# Fitting an antibody Fv to ClpS

A helical glutamate sits amid this site on ClpS, the bacterial Clp protease adapter, within reach of both chains of an antibody Fv. Around it lie another glutamate, hydrophobic side chains, lysines and a largely polar loop.

Target sequence: MAVETIQRPATSTVRKPAPRYRVLLHNDDFNSMEHVVESLLKVVPSLTTPQAVDIMMQAHTSGVAVVIICALEHAEFYCEGLQSKGLTSSIEPEE

Starting Fv: VH: QVQLQQSGPRLVRPSQTLSLTCAISGDSVSNRDAKWSWIRQSPSRGLEWLGRTSYHTRWENDYAVSVKSRITVNPDTSRNQFTLQLNSVTPEDTALYYCARSYSSSEVGSSGFDYWGQGTLVTVSS VL: QSALTQPASVSGSPGQSITISCTGTSSVEIEAMFLSWYQQHPDKAPKVLLYEVSKRASGVSSRFSGSKSGNTASLTISGLQAEDQADYHCSSLGNGASWVFGGGTKLTVL

Co-folded model of the target and the binder:
Amino acid sequence: MAVETIQRPATSTVRKPAPRYRVLLHNDDFNSMEHVVESLLKVVPSLTTPQAVDIMMQAHTSGVAVVIICALEHAEFYCEGLQSKGLTSSIEPEE
Amino acid sequence: QVQLQQSGPRLVRPSQTLSLTCAISGDSVSNRDAKWSWIRQSPSRGLEWLGRTSYHTRWENDYAVSVKSRITVNPDTSRNQFTLQLNSVTPEDTALYYCARSYSSSEVGSSGFDYWGQGTLVTVSS
Amino acid sequence: QSALTQPASVSGSPGQSITISCTGTSSVEIEAMFLSWYQQHPDKAPKVLLYEVSKRASGVSSRFSGSKSGNTASLTISGLQAEDQADYHCSSLGNGASWVFGGGTKLTVL
């Protein structure tokens, strides 16, 4: 005989959206422009060439650029990929 | 002055491996601002970039999708050269093969292919 | 079909100007940073003329100039000379960090 235990409903059925993370590219002066652009295209294949150039230029002029915004696991994967290419990359929560 | 000198056999049988060598003078194959490419030319396809090797913090290779399953480009730092290997060739691989350098730095976006080897006509025929 | 589209041939008379176009396709959006032009005489390797759309390689005459509007780049040769008779190619970085060339343009000087 299965006995049903009385469980309290969850305090809220509304869940906050899973947090998203920004993948950042930081400026550095020793990587070539072509290397930065090509690394972005290889690591984040959804980027187009103009998008990768814009990201590189923004990092160059402003010190930092947002590469992509995604879930934590993808953000960690992209960040590690960019670091493996010799680039300076980090992640931060979108909010 | 950078110079690229090619060598390798001009006749290769179908299903065999095409191998070419490009010797570099006036620059280093490990120059981190340079990339070392193979480009071929045929009447039917024009100029076609095949792939490259480059050194930054590590050696990296990039290959055109059309040949990615069959191509290897290897640097040789002790001889200051790089090689092309293209496996399982067919007559469609008959072409004039070039090695070429491109250059980029923190101040130069891309020089294009600024130095080229002399070209090697490779015929794939039985 | 080439990932960059060029006219198959153009012609001009000595002293005139001509323009050769290079237009990106669905697989290639031309970015100025990677757009180069090459001259190739018969039986010779290509020689870079222009890089980054309009910058002349060392030793290249100011008769060669370049521009870009949208997804179309142009090479202009002014004051045509007999030695300008050659094939002309454009190149750009395509998707996936793969370099591509246009189909080439044969210039005839009449």
């Amino acid at each position: 005989m299965a006995v049903e235990t009385i469980q309290r409903p969850a305090t809220s059925t509304v869940r906050k959206p899973a947090p998203r993370y920004r993948v950042l590219l930081h400026n550095d002066d020793f990587n070539s422009m072509e290397h930065v652009v090509e690394s972005l295209l290889k690591v984040v294949p959804s980027l187009t060439t103009p998008q990768a150039v814009d990201i590189m230029m923004q990092a160059h002029t402003s010190g930092v650029a947002v590469v992509i915004i995604c879930a934590l696991e993808h953000a960690e994967f992209y960040c590690e990929g960019l670091q493996s290419k010799g680039l300076t990359s980090s992640i931060e929560p979108e909010e | 002055q950078v110079q690229l000198q090619q060598s390798g056999p001009r006749l290769v049988r179908p299903s065999q491996t095409l191998s070419l060598t490009c010797a570099i003078s006036g620059d280093s194959v490990s120059n981190r601002d340079a990339k070392w490419s193979w480009i071929r030319q045929s009447p039917s396809r024009g100029l076609e970039w095949l792939g490259r090797t480059s050194y930054h913090t590590r050696w990296e290779n990039d290959y055109a999708v059309s040949v990615k399953s069959r191509i290897t480009v290897n640097p040789d730092t002790s001889r200051n050269q790089f090689t092309l290997q293209l496996n399982s060739v067919t007559p469609e691989d008959t072409a004039l093969y070039y090695c070429a350098r491109s250059y980029s730095s923190s101040e130069v976006g891309s020089s294009g292919f600024d130095y080229w080897g002399q070209g090697t006509l490779v015929t794939v025929s039985s | 079909q080439s990932a960059l589209t060029q006219p198959a041939s153009v012609s001009g008379s000595p002293g005139q100007s001509i323009t050769i176009s290079c237009t990106g396709t669905s697989s290639v959006e031309i970015e100025a940073m990677f757009l180069s032009w090459y001259q190739q005489h018969p039986d010779k390797a290509p020689k870079v003329l222009l890089y980054e759309v309009s910058k002349r390689a060392s030793g290249v005459s100011s008769r060669f100039s370049g521009s870009k509007s949208g997804n179309t780049a142009s090479l202009t040769i002014s004051g045509l000379q007999a030695e300008d008779q050659a094939d002309y190619h454009c190149s750009s970085l395509g998707n996936g960090a793969s370099w591509v060339f246009g189909g080439g343009t044969k210039l005839t000087v009449l």

All structures and binding outcomes here are computational predictions, and none has been measured. Binder residues carry HC (heavy chain) or LC (light chain), unprefixed residues belong to the target, and numbering is sequential along each chain.

The glutamate is E34, which initially touches HC K35, HC R52, HC S104 and LC F34. Each round mutates the incumbent, the best design so far, and only an improvement replaces it.

## Round 1

Against the starting Fv, HC E60D + LC M33I is predicted to bind tighter. In CDR-H2, the shorter acid keeps its salt bridge to K85 but gives up K42. In CDR-L1, methionine rested against target M33 and M56, whereas isoleucine lightly brushes these, V37 and V53. A branched hydrocarbon plausibly suits this nonpolar patch, but neither mutation can be credited alone. Both carry forward.

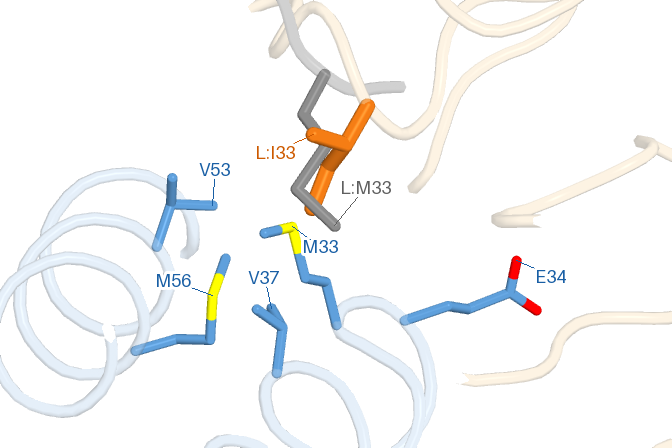
LC M33I is shown with the old side chain gray, the new one orange, and target M33, E34, V37, V53 and M56 blue. Throughout, dashed lines are the polar contacts of just the one model drawn; some don't hold up in repeat predictions, and the text doesn't count them.

## Round 2

If tested, HC S104H + LC N95Y should come out behind the incumbent. In CDR-H3, histidine still touches E34 but lacks serine's hydrogen bond to S32. In CDR-L3, asparagine grazed T49, while tyrosine finds no lasting partner. Both mutations seem to add bulk without a useful contact of their own.

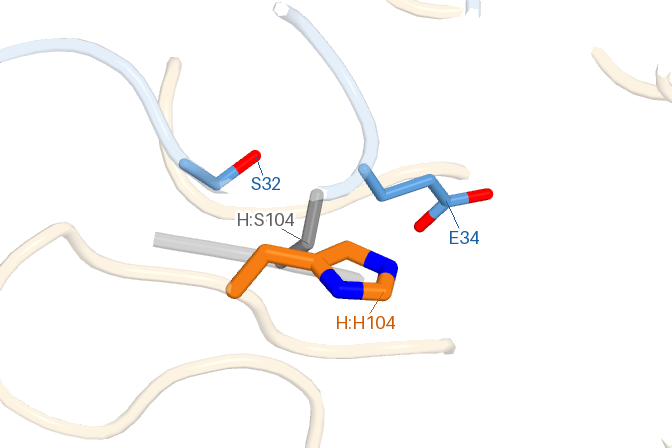
HC S104H is shown with target S32 and E34.

## Round 3

For HC K35L + LC F34N, predicted affinity is far lower than the incumbent's. The CDR-H1 lysine lightly touched H35 and E38, and the CDR-L1 phenylalanine lay against E34, V37 and T49. The variant cannot be placed reliably, so the cost of removing a charge and an aromatic surface can only be inferred.

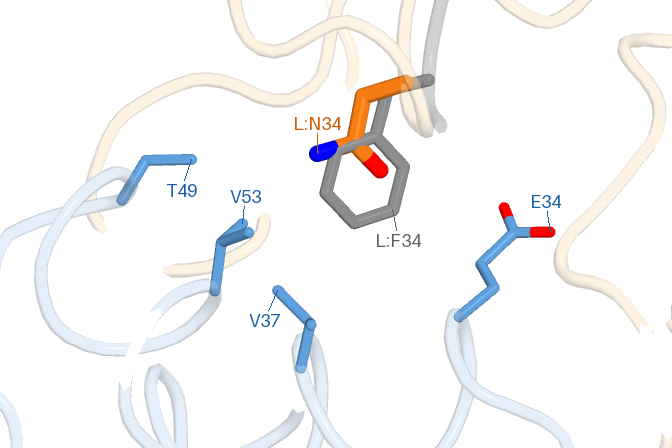
LC F34N is shown with target E34, V37, T49 and V53.

## Round 4

The HC D60R + HC S104I + HC S110E variant is expected to bind much worse. The original residues formed a salt bridge to K85 and hydrogen bonds to S32 and E34, respectively. No trustworthy complex emerges, but arginine near K85 and glutamate near E34 could each repel a former partner.

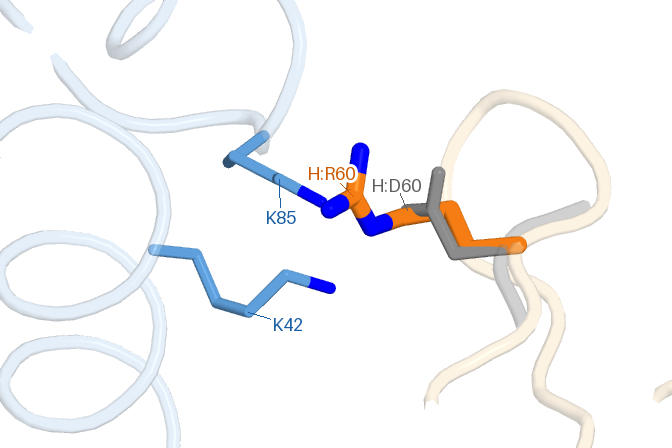
HC D60R is laid onto the earlier design's pose beside target K42 and K85.

## Round 5

Set against the incumbent, HC D60W + LC W99H is predicted to bind about the same, so neither mutation is kept. Tryptophan at HC 60 trades the K85 salt bridge for packing against S84 and K85. In CDR-L3, histidine preserves the hydrogen bond to E38 but loses contact with E34. Packing may substitute for charge pairing, or the mutations may offset each other.

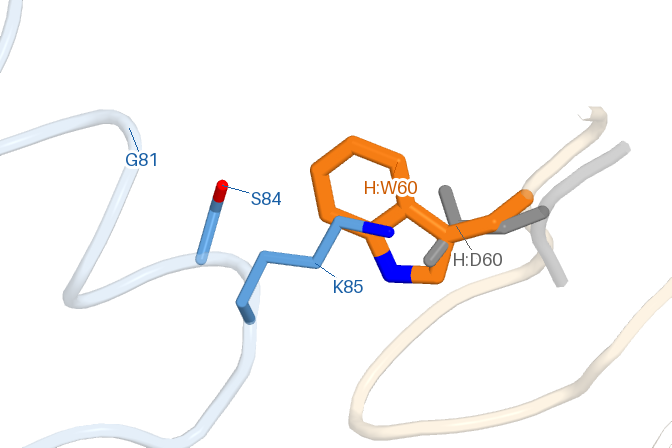
HC D60W is shown with target G81, S84 and K85.

## Round 6

HC K35P + HC S104K + HC S105D should finish behind the incumbent. Proline loses the light contacts with H35 and E38. The new lysine pairs with E38 but forfeits the S32 hydrogen bond, while aspartate skims S32 as serine did. A new salt bridge evidently does not guarantee a net gain.

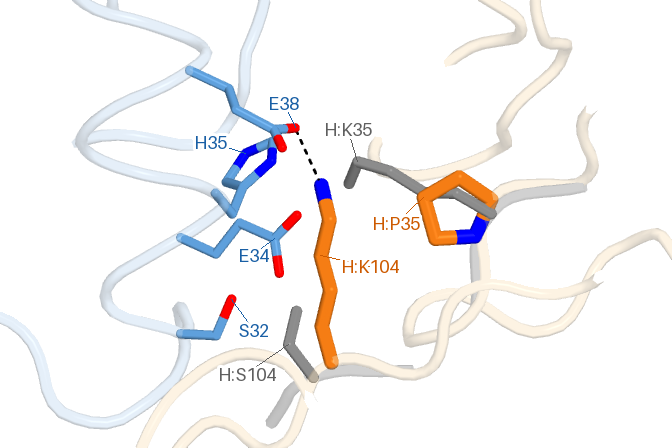
HC S104K and HC K35P are shown with target S32, E34, H35 and E38.

## Round 7

With LC F34R, computed affinity is lower than the incumbent's. Arginine forms salt bridges to target E34 and E38 but abandons the ring's contacts with V37 and T49. Despite the nearby acids, this position appears to value nonpolar packing above complementary charge.

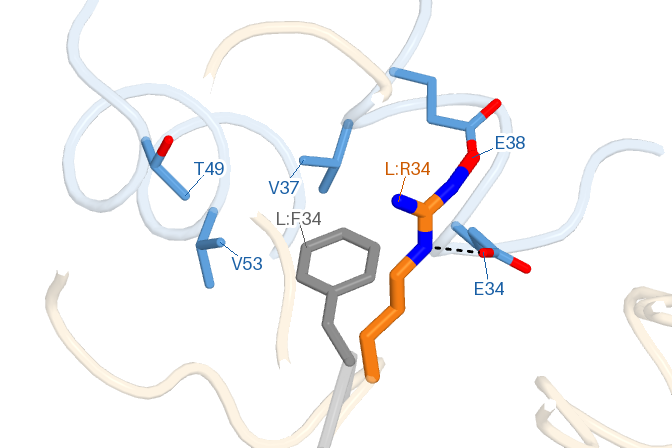
LC F34R is shown with target E34, V37, E38, T49 and V53.

## Round 8

HC S104H alone is predicted to bind the target worse. This time histidine retains the S32 hydrogen bond and presses against S32 and E34, while LC W99 loses its hydrogen bond to E38. The bond lost in round 2 therefore cannot be the whole explanation, and the larger side chain may disturb its neighbours.

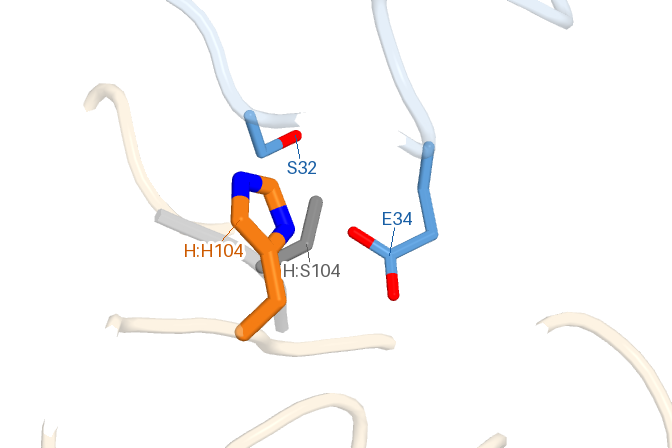
HC S104H is shown beside target S32 and E34.

## Round 9

Compared with the incumbent, HC R58Q + HC S104L is modelled as the weaker binder. In CDR-H2, glutamine removes a positive charge near K85 and hydrogen bonds to the S84 backbone. Leucine touches S32 and E34 but cannot reproduce serine's hydrogen bond. Given round 8, leucine is the likelier liability, though it is not isolated here.

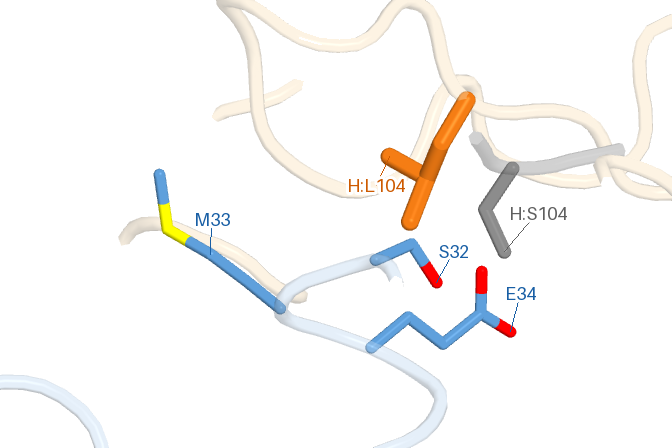
HC S104L is shown with target S32, M33 and E34.

## Round 10

If tested, HC S104N + HC S110T + LC W99Y should trail the incumbent. Asparagine hydrogen bonds to E34 in place of S32, and threonine merely grazes E34, to which serine was bonded. Tyrosine bonds to E34 as well as E38. Meanwhile, light-chain packing on L41, K42 and T49 recedes, which may outweigh the new polar contacts.

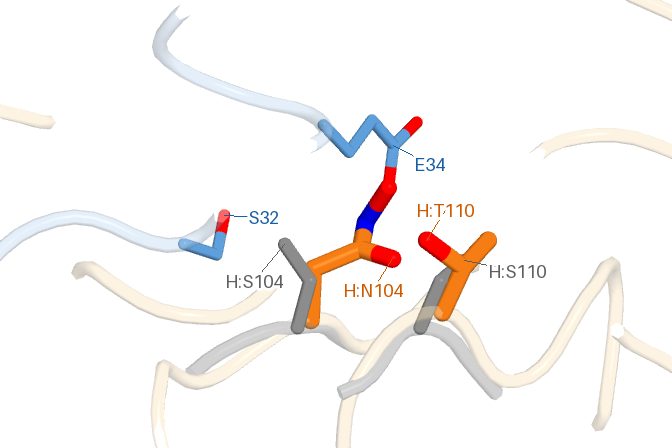
HC S104N and HC S110T are shown with target S32 and E34.

## Round 11

For HC R58G, predicted affinity is similar, and the incumbent stays. Glycine removes the like charge near K85 and makes no lasting contact itself, while HC K35 gains a salt bridge to E34. These changes look helpful, so the contacts do not explain the tie.

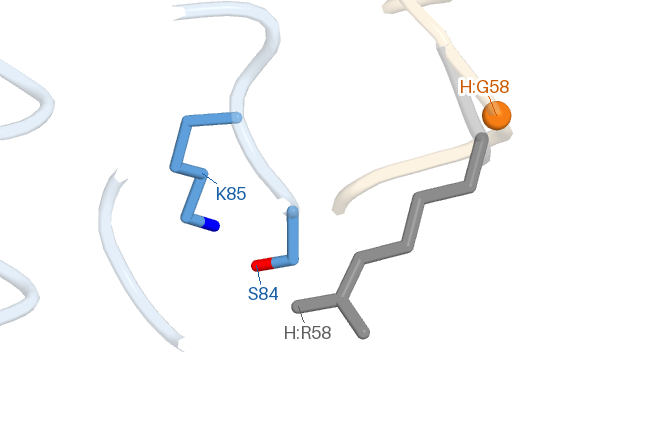
HC R58G is shown with target S84 and K85.

## Round 12

The HC D60I + HC N61G + HC S105N variant is expected to bind far worse. Previously, HC D60 paired with K85, HC N61 had no persistent target contact, and HC S105 brushed S32. The new arrangement is too uncertain to read. A lost charge combined with a more flexible CDR-H2 is one possible cause.

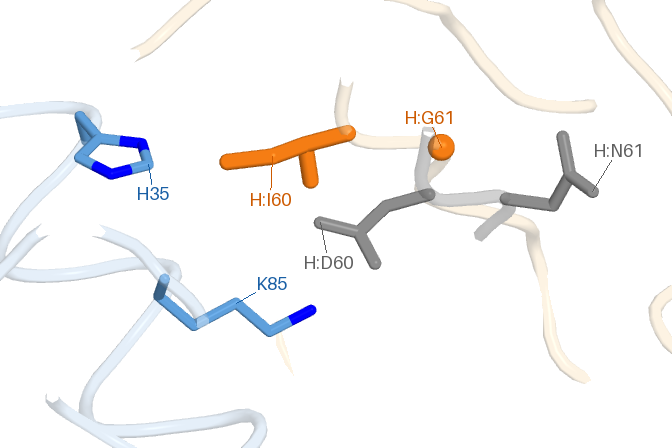
HC D60I and HC N61G are shown with target H35 and K85.

## Round 13

Against the incumbent, LC F34W is predicted to bind far more weakly. Tryptophan keeps phenylalanine's contacts with target E34, V37 and T49 and also reaches V53. However, LC E31 loses its packing on P50, as does LC A97 on L41 and K42. The larger ring may prop the neighbouring loops away from the target.

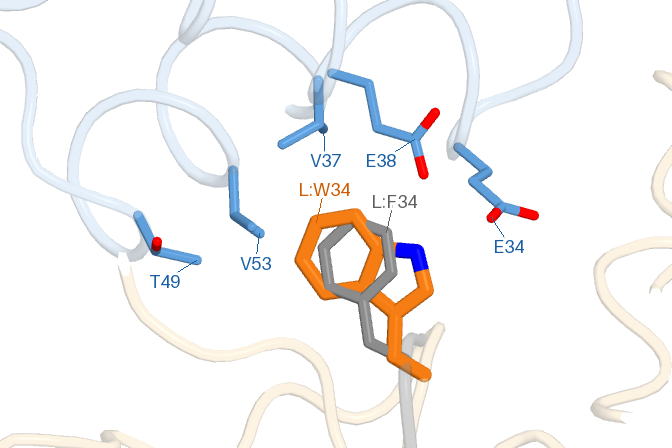
LC F34W is shown with target E34, V37, E38, T49 and V53.

## Round 14

LC F34E should come out behind the incumbent. The ring's packing disappears, and a negative charge now sits near target E34 and E38. Repulsion and lost nonpolar contact probably both contribute.

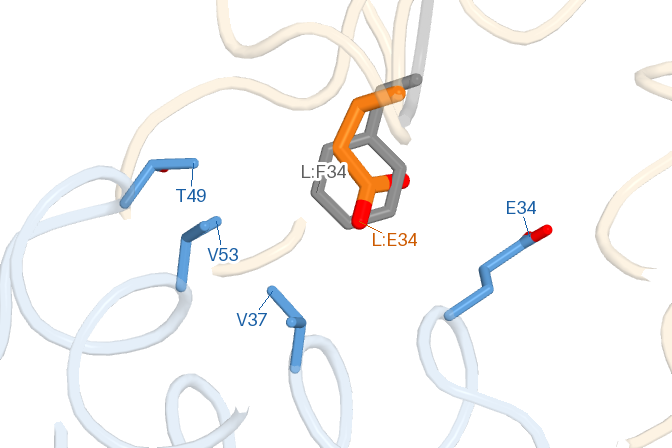
LC F34E is shown with target E34, V37, T49 and V53.

## Round 15

With HC S106P, computed affinity is higher, and the variant becomes the incumbent. This CDR-H3 serine touched F30 and hydrogen bonded to the D29 backbone. Proline gives up that bond and lies along F30, N31 and S32, while HC R32 gains a hydrogen bond to the F30 backbone. Proline's ring may both fit the target loop and steady CDR-H3.

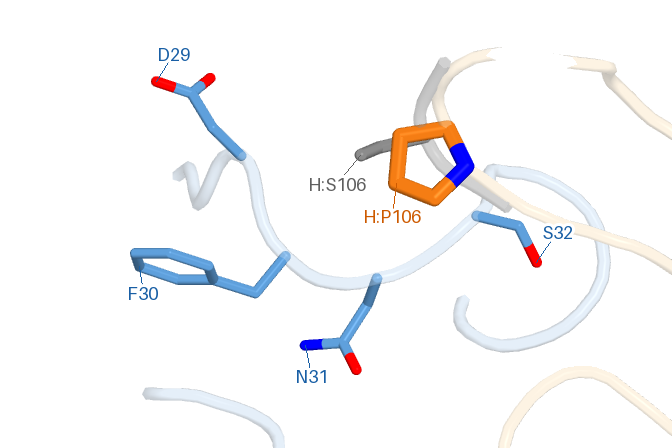
HC S106P is shown with target D29, F30, N31 and S32.

## Round 16

The HC S54Y + LC L93Y + LC N95Q variant is predicted to bind better, and all three mutations carry forward. In CDR-H2, tyrosine hydrogen bonds to K85, where serine had no regular partner. In CDR-L3, tyrosine preserves leucine's packing against E38 and L41, and glutamine extends a light touch on T49 to L47 and T48. Longer reach may help, although the individual contributions are unresolved.

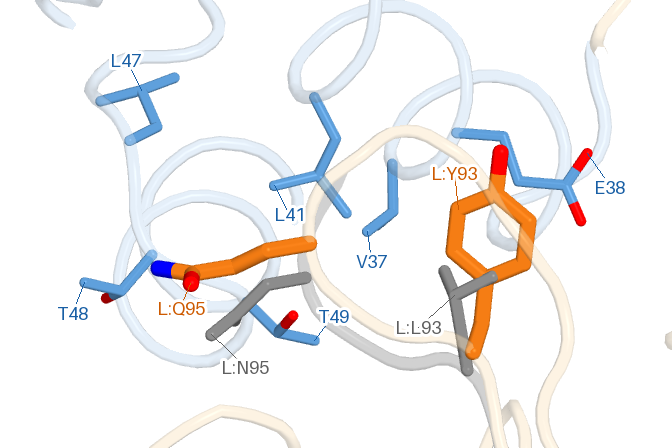
LC L93Y and LC N95Q are shown with target V37, E38, L41, L47, T48 and T49.

## Round 17

Compared with the incumbent, LC Y93Q is predicted to bind more weakly. Glutamine hydrogen bonds to E38 but surrenders tyrosine's packing against E38 and L41. Since leucine also supplied that packing, a substantial nonpolar surface seems to be what suits this position.

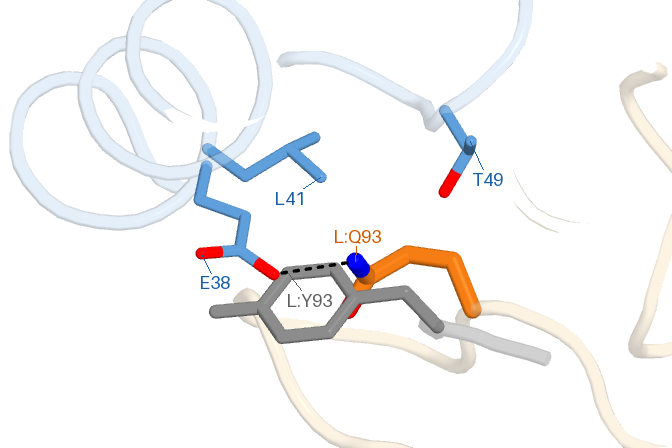
LC Y93Q is shown with target E38, L41 and T49.

## What ClpS wants from a binder

The best design is the round 16 variant, predicted to bind far better than the start. It carries HC S54Y + HC E60D + HC S106P + LC M33I + LC L93Y + LC N95Q, and its interface is modelled with confidence.

Final Fv: VH: QVQLQQSGPRLVRPSQTLSLTCAISGDSVSNRDAKWSWIRQSPSRGLEWLGRTYYHTRWDNDYAVSVKSRITVNPDTSRNQFTLQLNSVTPEDTALYYCARSYSSPEVGSSGFDYWGQGTLVTVSS VL: QSALTQPASVSGSPGQSITISCTGTSSVEIEAIFLSWYQQHPDKAPKVLLYEVSKRASGVSSRFSGSKSGNTASLTISGLQAEDQADYHCSSYGQGASWVFGGGTKLTVL

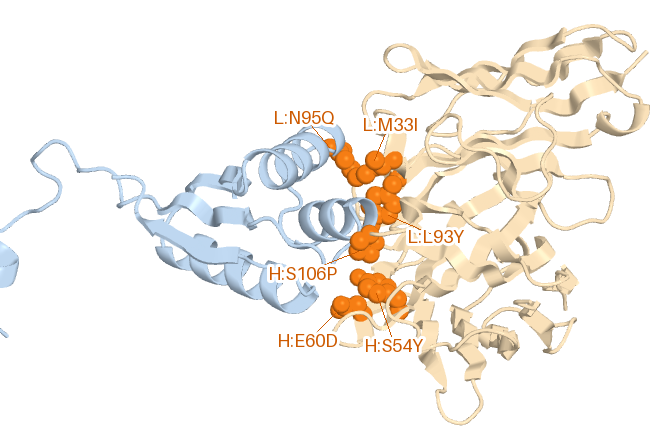
The final complex shows the target in pale blue, the binder in pale orange, and side chains that differ from the start as orange spheres.

Along the target's helices, the predictions favor well-fitted nonpolar surfaces. Phenylalanine at LC 34 covers target E34, V37, E38 and T49, and tyrosine at LC 93 covers E38 and L41. Against the target loop, they favor compact residues: proline at HC 106 along F30 to S32, and serine at HC 104 between S32 and E34.

Polar partners complete the modelled interface. HC K35 and HC R52 pair with E38, HC D62 pairs with K42, and HC S110 hydrogen bonds to E34. HC D60 and HC Y54 engage K85, although an acid at HC 60 may not be essential, and neighbouring HC R58 appears dispensable.

The predictions argue against charge or a larger ring at LC 34, and against enlarging HC S104, although only histidine was tried there alone. At LC 34 and LC 93, they favor keeping existing packing over trading it for a salt bridge or hydrogen bond.